Shaping a minibinder for a bacterial SET domain methyltransferase

The starting design is an 85-residue helical minibinder set against a bacterial SET domain-containing protein-lysine N-methyltransferase. Its first two helices lie mostly across the target's strands and loops, while the third meets a helical patch. Every structure and every effect on binding described here comes from computation, and none has been measured.

Target sequence: MTEIKSSPHIGRSARGVFARRTFHPGDVIEIAPVILIPNTQRALIRQTVLENYVFDWGGGSTAVALGYGSLYNHAYDPNAHYCQDIDRKTLEFSAIRDIAAGDEITVNYNGSSESSLPMWFEVKDRD

Starting binder: SEKERRGILEIIKRALRHYEERGSSERSRLKLANDIVYIGSKAYPGDEEVIEQFFSLALEIFDPDVPVERVIERAREIGLLPPKQ

A model of the two together, with the target as the first chain:
């Protein structure tokens, strides 16, 4: 359903995740399980490239997503969205518009895409 | 389009069904609330009245004093879940 290719989007890798088929709005692209990294190991992760691929998981913990889950590139006008299920330890990536085969799949990692939320809902998901 | 909107809304309908079935931690509720506002704004761009309904639901989800039953009732009232049988 997806593949890794060279990407013109800015990131730590020159690669991105590309669609191998059409997705329509609401289609699930991937449900990625995560590996939790406890707070006691956080400083070790900061010394590695993995620091740029983790998700905030609460309680000082972070997570690395399996499958392609940590590899989707950021865009401010993305074609996909991810829902973080803290309790089930998954990320669900879904299309928010039509995605053709060969298109790069992108998400918005910034909280600023939530412009209709009041500031007090803002929670730090990443450093 | 209406087809596109219905597709986009499936994202939060799936999340709400999980919430109805088992509830969630405070952190999960915050993530769900953020998703509802974001997806609502994508589904109804520029429609301030509808976006306010999604925002109101998000506030209830985030409020630890609002029981899950009240959140699900509100979600049904605004059409995000099917009517109770």
């Amino acid at each position: 359903m997806t593949e890794i290719k060279s990407s013109p989007h800015i990131g730590r890798s020159a690669r991105g995740v590309f669609a191998r088929r059409t997705f329509h709005p609401g289609d699930v692209i991937e449900i990625a399980p995560v590996i939790l990294i406890p707070n006691t190991q956080r400083a070790l992760i900061r010394q590695t490239v993995l620091e740029n691929y983790v998700f905030d998981w609460g309680g000082g913990s972070t997570a690395v997503a399996l499958g392609y889950g940590s590899l989707y590139n950021h865009a401010y006008d993305p074609n996909a969205h991810y829902c973080q299920d803290i309790d089930r330890k998954t990320l669900e990536f879904s299309a928010i518009r039509d995605i053709a085969a060969g298109d790069e799949i992108t998400v918005n990692y910034n909280g600023s895409s939530e412009s209709s939320l009041p500031m007090w809902f803002e929670v730090k998901d990443r450093d | 389009s209406e087809k596109e909107r219905r597709g986009i809304l499936e994202i939060i309908k799936r999340a709400l069904r999980h919430y109805e079935e088992r509830g969630s931690s405070e952190r999960s509720r915050l993530k769900l609330a953020n998703d509802i506002v974001y997806i609502g704004s994508k589904a109804y761009p520029g429609d301030e009245e509808v976006i306010e309904q999604f925002f109101s639901l998000a506030l209830e989800i985030f409020d630890p004093d609002v029981p899950v039953e009240r959140v699900i009732e509100r979600a049904r009232e605004i059409g995000l879940l099917p009517p109770k049988q």

Trial 1 combines Gly7Leu and Ile8Arg in binder helix 1 with Arg27Gln in helix 2. Gly7 shares a backbone hydrogen bond with target Gly26, while Ile8 and Arg27 rest on target Ile96 and Ile86, respectively. The prediction: a far worse binder, with no reliable placement on the target. Leucine may crowd the close backbone approach, but the three effects cannot be separated.

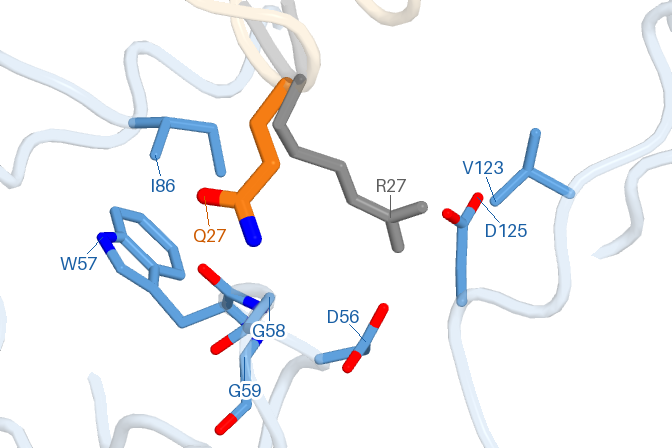
Arg27Gln overlaid on the earlier pose, with the old side chain gray, the new one orange, and target residues including Asp56, Trp57 and Ile86 blue. These views use one predicted model apiece and draw its polar contacts as dashes; a bond that most other predictions lack is treated as absent in the text.

Trial 2 makes His18Arg in helix 1, where histidine leans on target Arg88. The thing to know about this change is that it strengthens the predicted interaction. Arg18 forms salt bridges with target Asp85 and Glu92, although binder Ser25 loses its hydrogen bonding to target Asp87. A long, positive side chain probably suits this acidic pair, and the variant becomes the current lead.

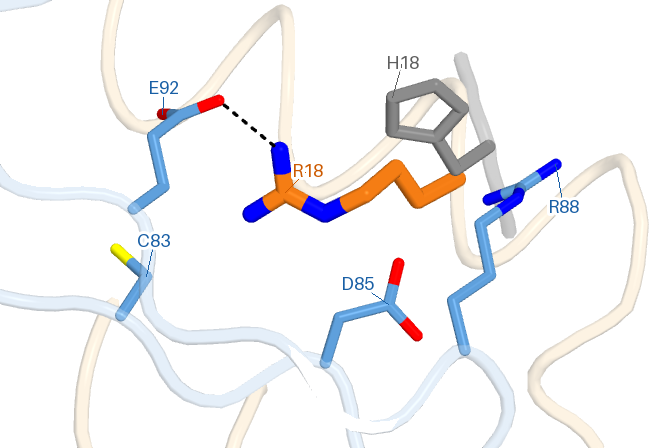
His18Arg beside target Asp85, Arg88 and Glu92.

Trial 3 brings Arg14Glu, Asp35Asn and Leu59Ala, one per helix. Arg14 forms a salt bridge with target Glu92, touches Val28, and hydrogen-bonds to Ser94 and the Gly26 backbone. Binder Asp35 meets target His81 and Cys83, and Leu59 meets target Phe121. The combination seems to diminish predicted affinity sharply, leaving no dependable pose. Placing a negative charge beside Glu92 is a plausible cause, though it is not tested alone.

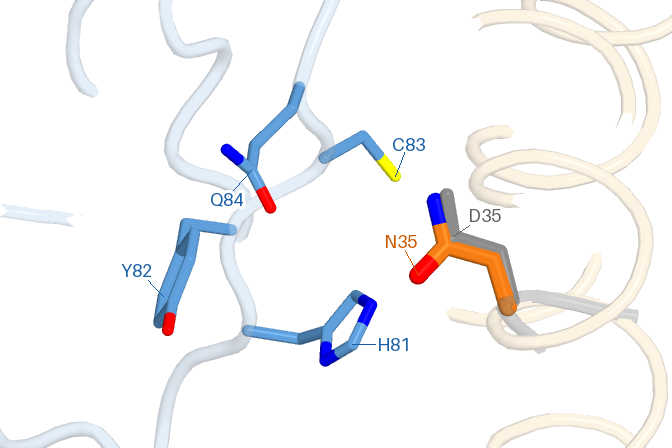
Asp35Asn overlaid on the earlier pose, near target His81 and Cys83.

Trial 4 tries Tyr38Arg in helix 2, where the ring lies against target His81. The computed result: a much worse binder. Arg38 touches target Gly111 instead. Helix 2 loses contacts with target Cys83 and Asp87, while the start of helix 1 gains some. Arginine may shift how the binder sits, but the contacts do not fully explain so large a drop.

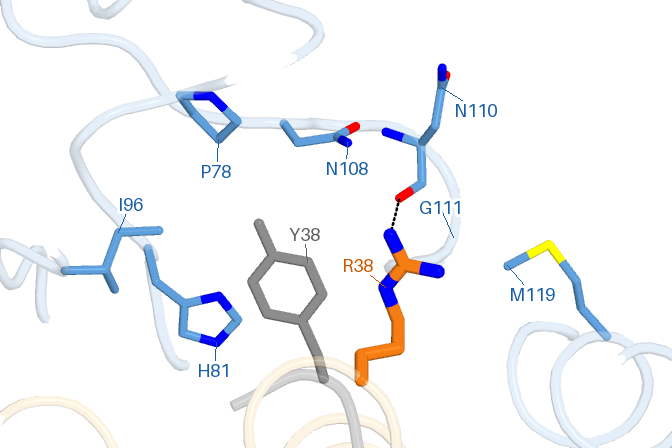
Tyr38Arg among target His81, Asn108 and Gly111.

Trial 5 makes Arg14Leu, replacing the helix 1 arginine that links target Gly26, Glu92 and Ser94. The main point is that it greatly weakens the modelled interaction, and no convincing complex emerges. Leucine's side chain can form neither hydrogen bonds nor a salt bridge, which suggests that this polar network anchors the helix.

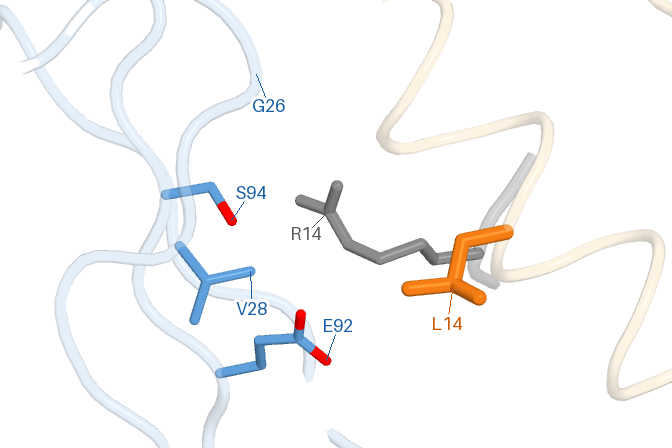
Arg14Leu with target Gly26, Val28, Glu92 and Ser94.

Trial 6 tests Ile11Met, at a helix 1 residue sitting on target Gly26 and Ser94. It seems to cut predicted affinity steeply. Methionine keeps both contacts and also reaches target His81 and Ile96, but binder Arg27 leaves target Gly58 and binder Glu21 comes close to the like-charged target Asp85. The longer side chain may gain its contacts by nudging the helices out of place.

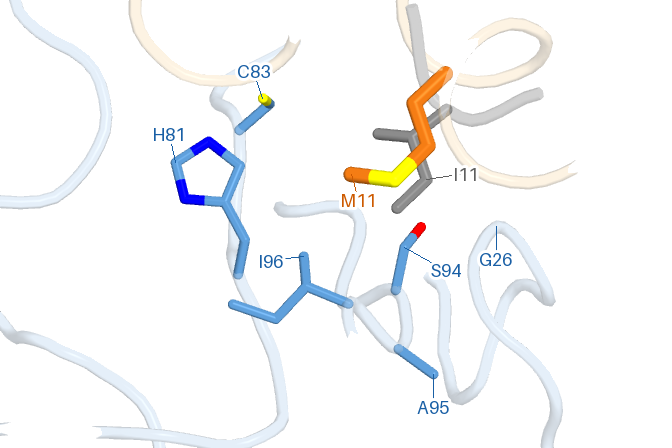
Ile11Met near target Gly26, His81, Ser94 and Ile96.

Trial 7 introduces Phe62Arg in helix 3, where phenylalanine has no consistent target contact. The prediction: a better binder. Arg62 forms a salt bridge with target Glu114, and binder Lys3 picks up target His24 and Pro25. The added charge pairing likely helps outweigh contacts lost at target Val28, Asp85 and Asp87. The current lead now carries Arg18 and Arg62.

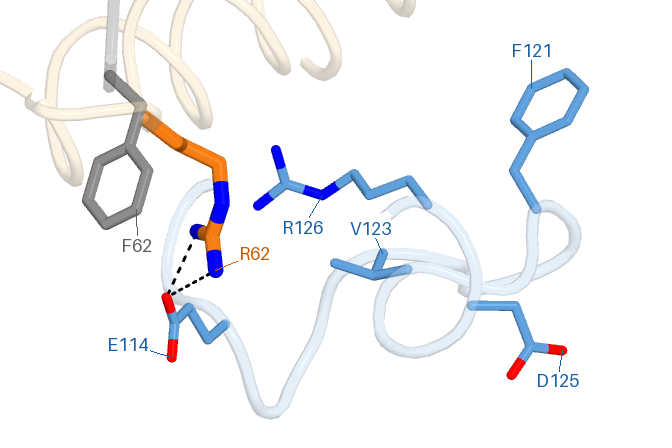
Phe62Arg near target Glu114 and Phe121.

Trial 8 makes Arg14Gln, at the arginine still bonded to target Gly26, Glu92 and Ser94. What matters here is that the computed interaction becomes far weaker, with no trustworthy pose. Glutamine can donate hydrogen bonds, but it is shorter and uncharged, so polarity alone appears insufficient.

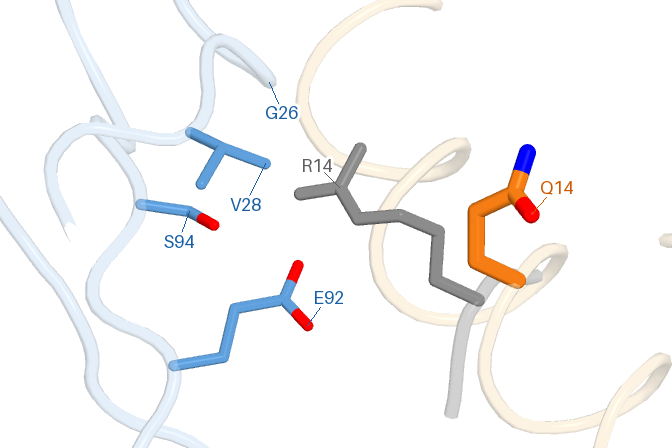
Arg14Gln facing target Gly26, Glu92 and Ser94.

Trial 9 joins Arg22His in helix 1 with Lys31Met and Ile39Leu in helix 2. Arg22 pairs with target Asp85 but also presses against the target's positive Arg88. Lys31 touches target Gln84 and hydrogen-bonds to Ser112 and the Tyr82 backbone, while binder Ile39 rests on target His81. Together the changes seem to enhance predicted affinity.

His22 hydrogen-bonds to target Arg88, Met31 lies along target Gln84 and Ile86, and Leu39 keeps the His81 contact. Binder Asp35 also regains target Cys83. Less repulsion and better nonpolar packing could both contribute, though no single change can take the credit. All three enter the current lead.

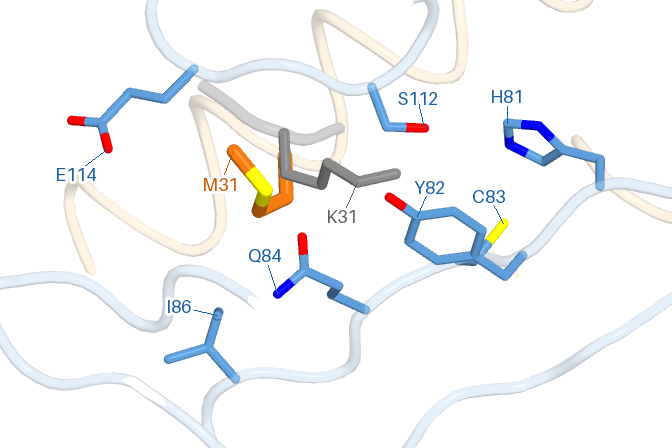
Lys31Met among target Tyr82, Gln84, Ile86 and Ser112.

Trial 10 tries Tyr38Lys, with the tyrosine now touching target His81 and Gly111. The modelled outcome: essentially no change in binding. Lysine only grazes target Asn108 and Gly111, while binder Lys42 gains contact with target Ile96. The ring thus seems dispensable in this background, and why arginine fared so differently is unclear. The current lead keeps tyrosine.

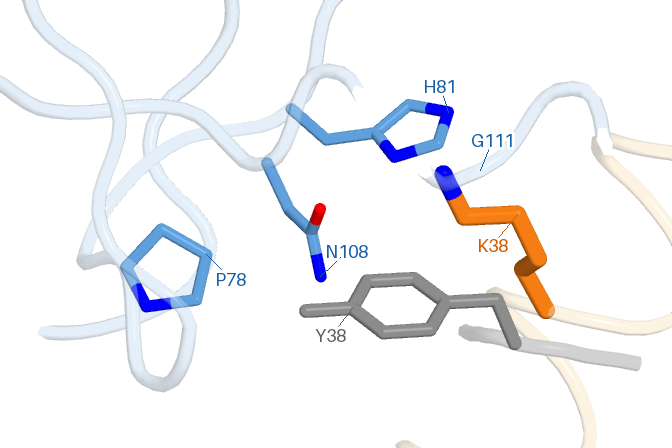
Tyr38Lys beside target His81, Asn108 and Gly111.

Trial 11 makes Asp35Phe in helix 2, where aspartate hydrogen-bonds to target His81 and touches Cys83. The thing to know is that it severely weakens the predicted interaction. The ring lies against target Cys83 and Gln84 without the His81 bond, and binder Arg27 loses its bond to the backbone of target Asp56. This site probably needs a small, polar partner.

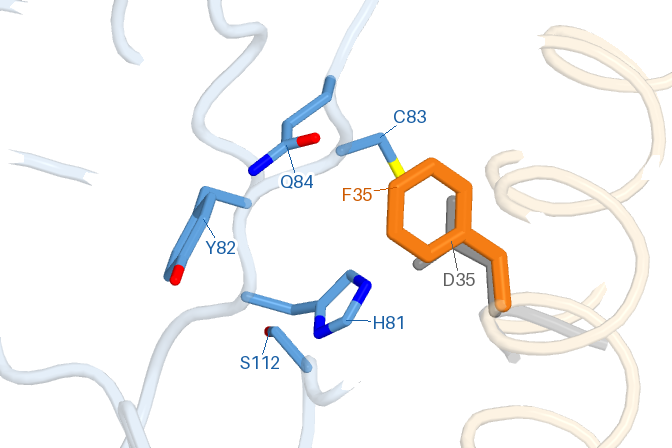
Asp35Phe against target His81, Cys83 and Gln84.

Trial 12 tests Leu59Val, shortening the helix 3 residue that meets target Phe121. It seems to leave predicted affinity intact, and is not carried forward. Valine makes no lasting target contact, implying that this bit of packing contributes little.

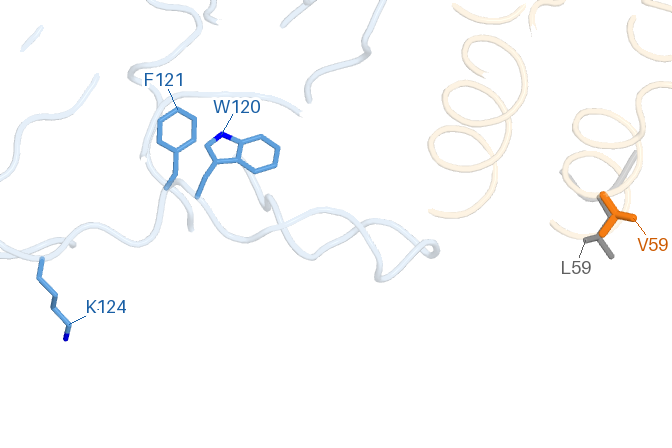
Leu59Val near target Trp120 and Phe121.

Trial 13 puts Leu59Ile at the same contact with target Phe121. The prediction: about the same binding, so leucine stays. Isoleucine merely brushes target Trp120, again suggesting a tolerant position.

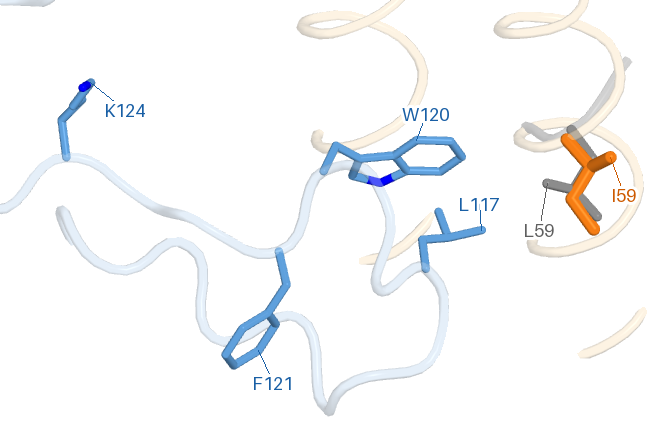
Leu59Ile near target Leu117, Trp120 and Phe121.

Trial 14 makes His22Glu, where histidine hydrogen-bonds to target Arg88. The point to take away is that it leaves the modelled interaction largely alone. Glu22 forms a salt bridge with Arg88, but binder Arg18 now sits near that same positive residue and loses its packing with target Asp85. Gain and cost may cancel, and histidine remains.

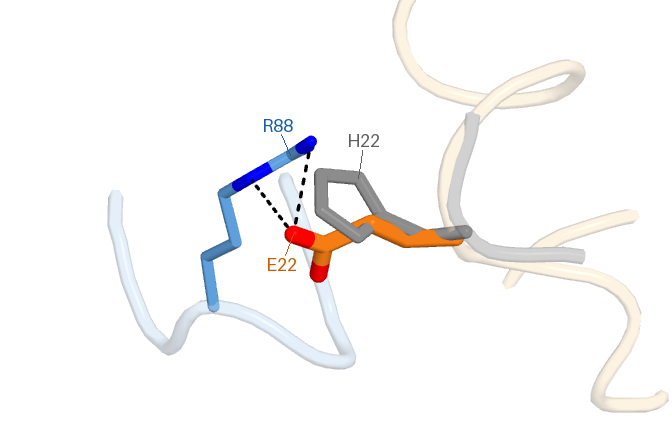
His22Glu beside target Arg88.

Trial 15 combines Lys3Glu and Arg14Glu in helix 1 with Ser28Leu in helix 2. Lys3 contacts target His24 and Pro25 and pairs with Asp98. Binder Arg14 holds target Gly26, Glu92 and Ser94, and binder Ser28 hydrogen-bonds to target Asp87. The set seems to diminish computed affinity drastically, and the binder finds no reliable position. Two charge reversals facing acidic residues are likely culprits, though their shares are unknown.

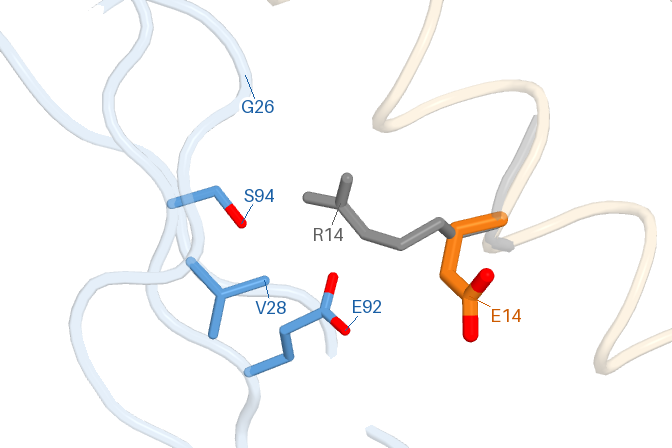
Arg14Glu overlaid on the earlier pose, near target Gly26, Glu92 and Ser94.

Trial 16 tries Glu4Asp early in helix 1, where glutamate touches target Pro25 and Arg97. The computed result: no real change in binding. Aspartate retains only the Arg97 contact, so reaching Pro25 from here appears optional. The current lead keeps glutamate.

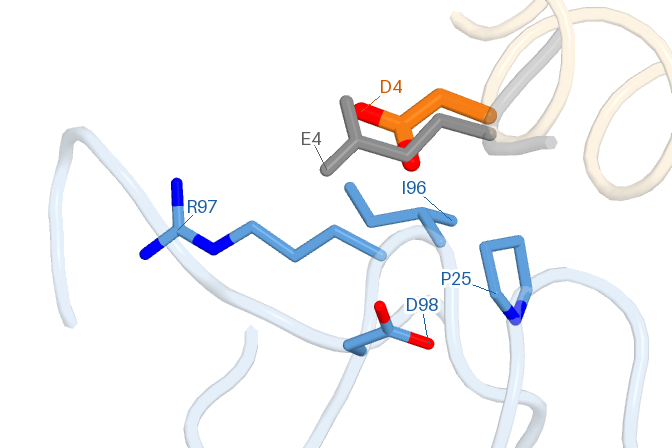
Glu4Asp with target Pro25 and Arg97.

Trial 17 brings Arg14Tyr, Arg27Ile and Leu59Val. Arg14 has its usual bonds to target Gly26, Glu92 and Ser94. Binder Arg27 hydrogen-bonds to the backbone of target Asp56 and lies across Trp57, Gly58 and Ile86, while binder Leu59 meets target Phe121. The thing to know about this trio is that it weakens the predicted interaction. Tyr14 simply rests on target Glu92, Ile27 keeps only target Gly58 and Ile86, and Val59 skims target Trp120. Since Leu59Val alone was neutral, the lost polar bonds at binder positions 14 and 27 are the likelier cause.

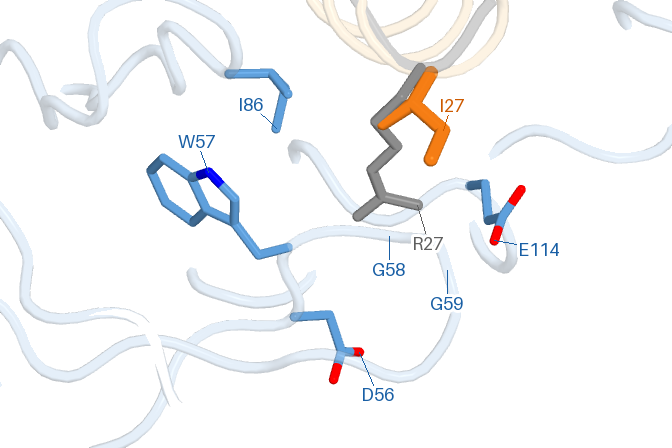
Arg27Ile near target Asp56, Trp57, Gly58 and Ile86.

The best design overall is the one from trial 9, carrying His18Arg, Arg22His, Lys31Met, Ile39Leu and Phe62Arg. It is predicted to bind far better than the start, with a confidently modelled interface.

Final binder: SEKERRGILEIIKRALRRYEEHGSSERSRLMLANDIVYLGSKAYPGDEEVIEQFFSLALEIRDPDVPVERVIERAREIGLLPPKQ

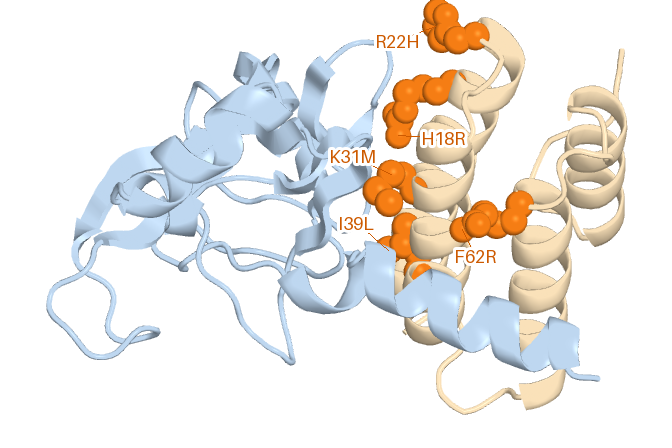
The final complex, with the target pale blue, the binder pale orange, and side chains that differ from the start as orange spheres.

For this target, the predictions favor a binder anchored by arginines at positions 14 and 18, both facing target Glu92, with a compact isoleucine at 11 and an aspartate at 35 bonded to target His81. They also favor arginine at 62, which first pairs with target Glu114 but rests on target Leu117 in the final model. Binder His22, Met31 and Leu39 are favored as a group, offering a polar partner for target Arg88 and nonpolar packing along helix 2.

Binder positions 4 and 59 tolerate conservative swaps, 22 accepts glutamate, and 38 takes tyrosine or lysine. The predictions argue against methionine at 11, a bulky ring at 35, arginine at 38 and, most consistently, giving up the arginine at 14.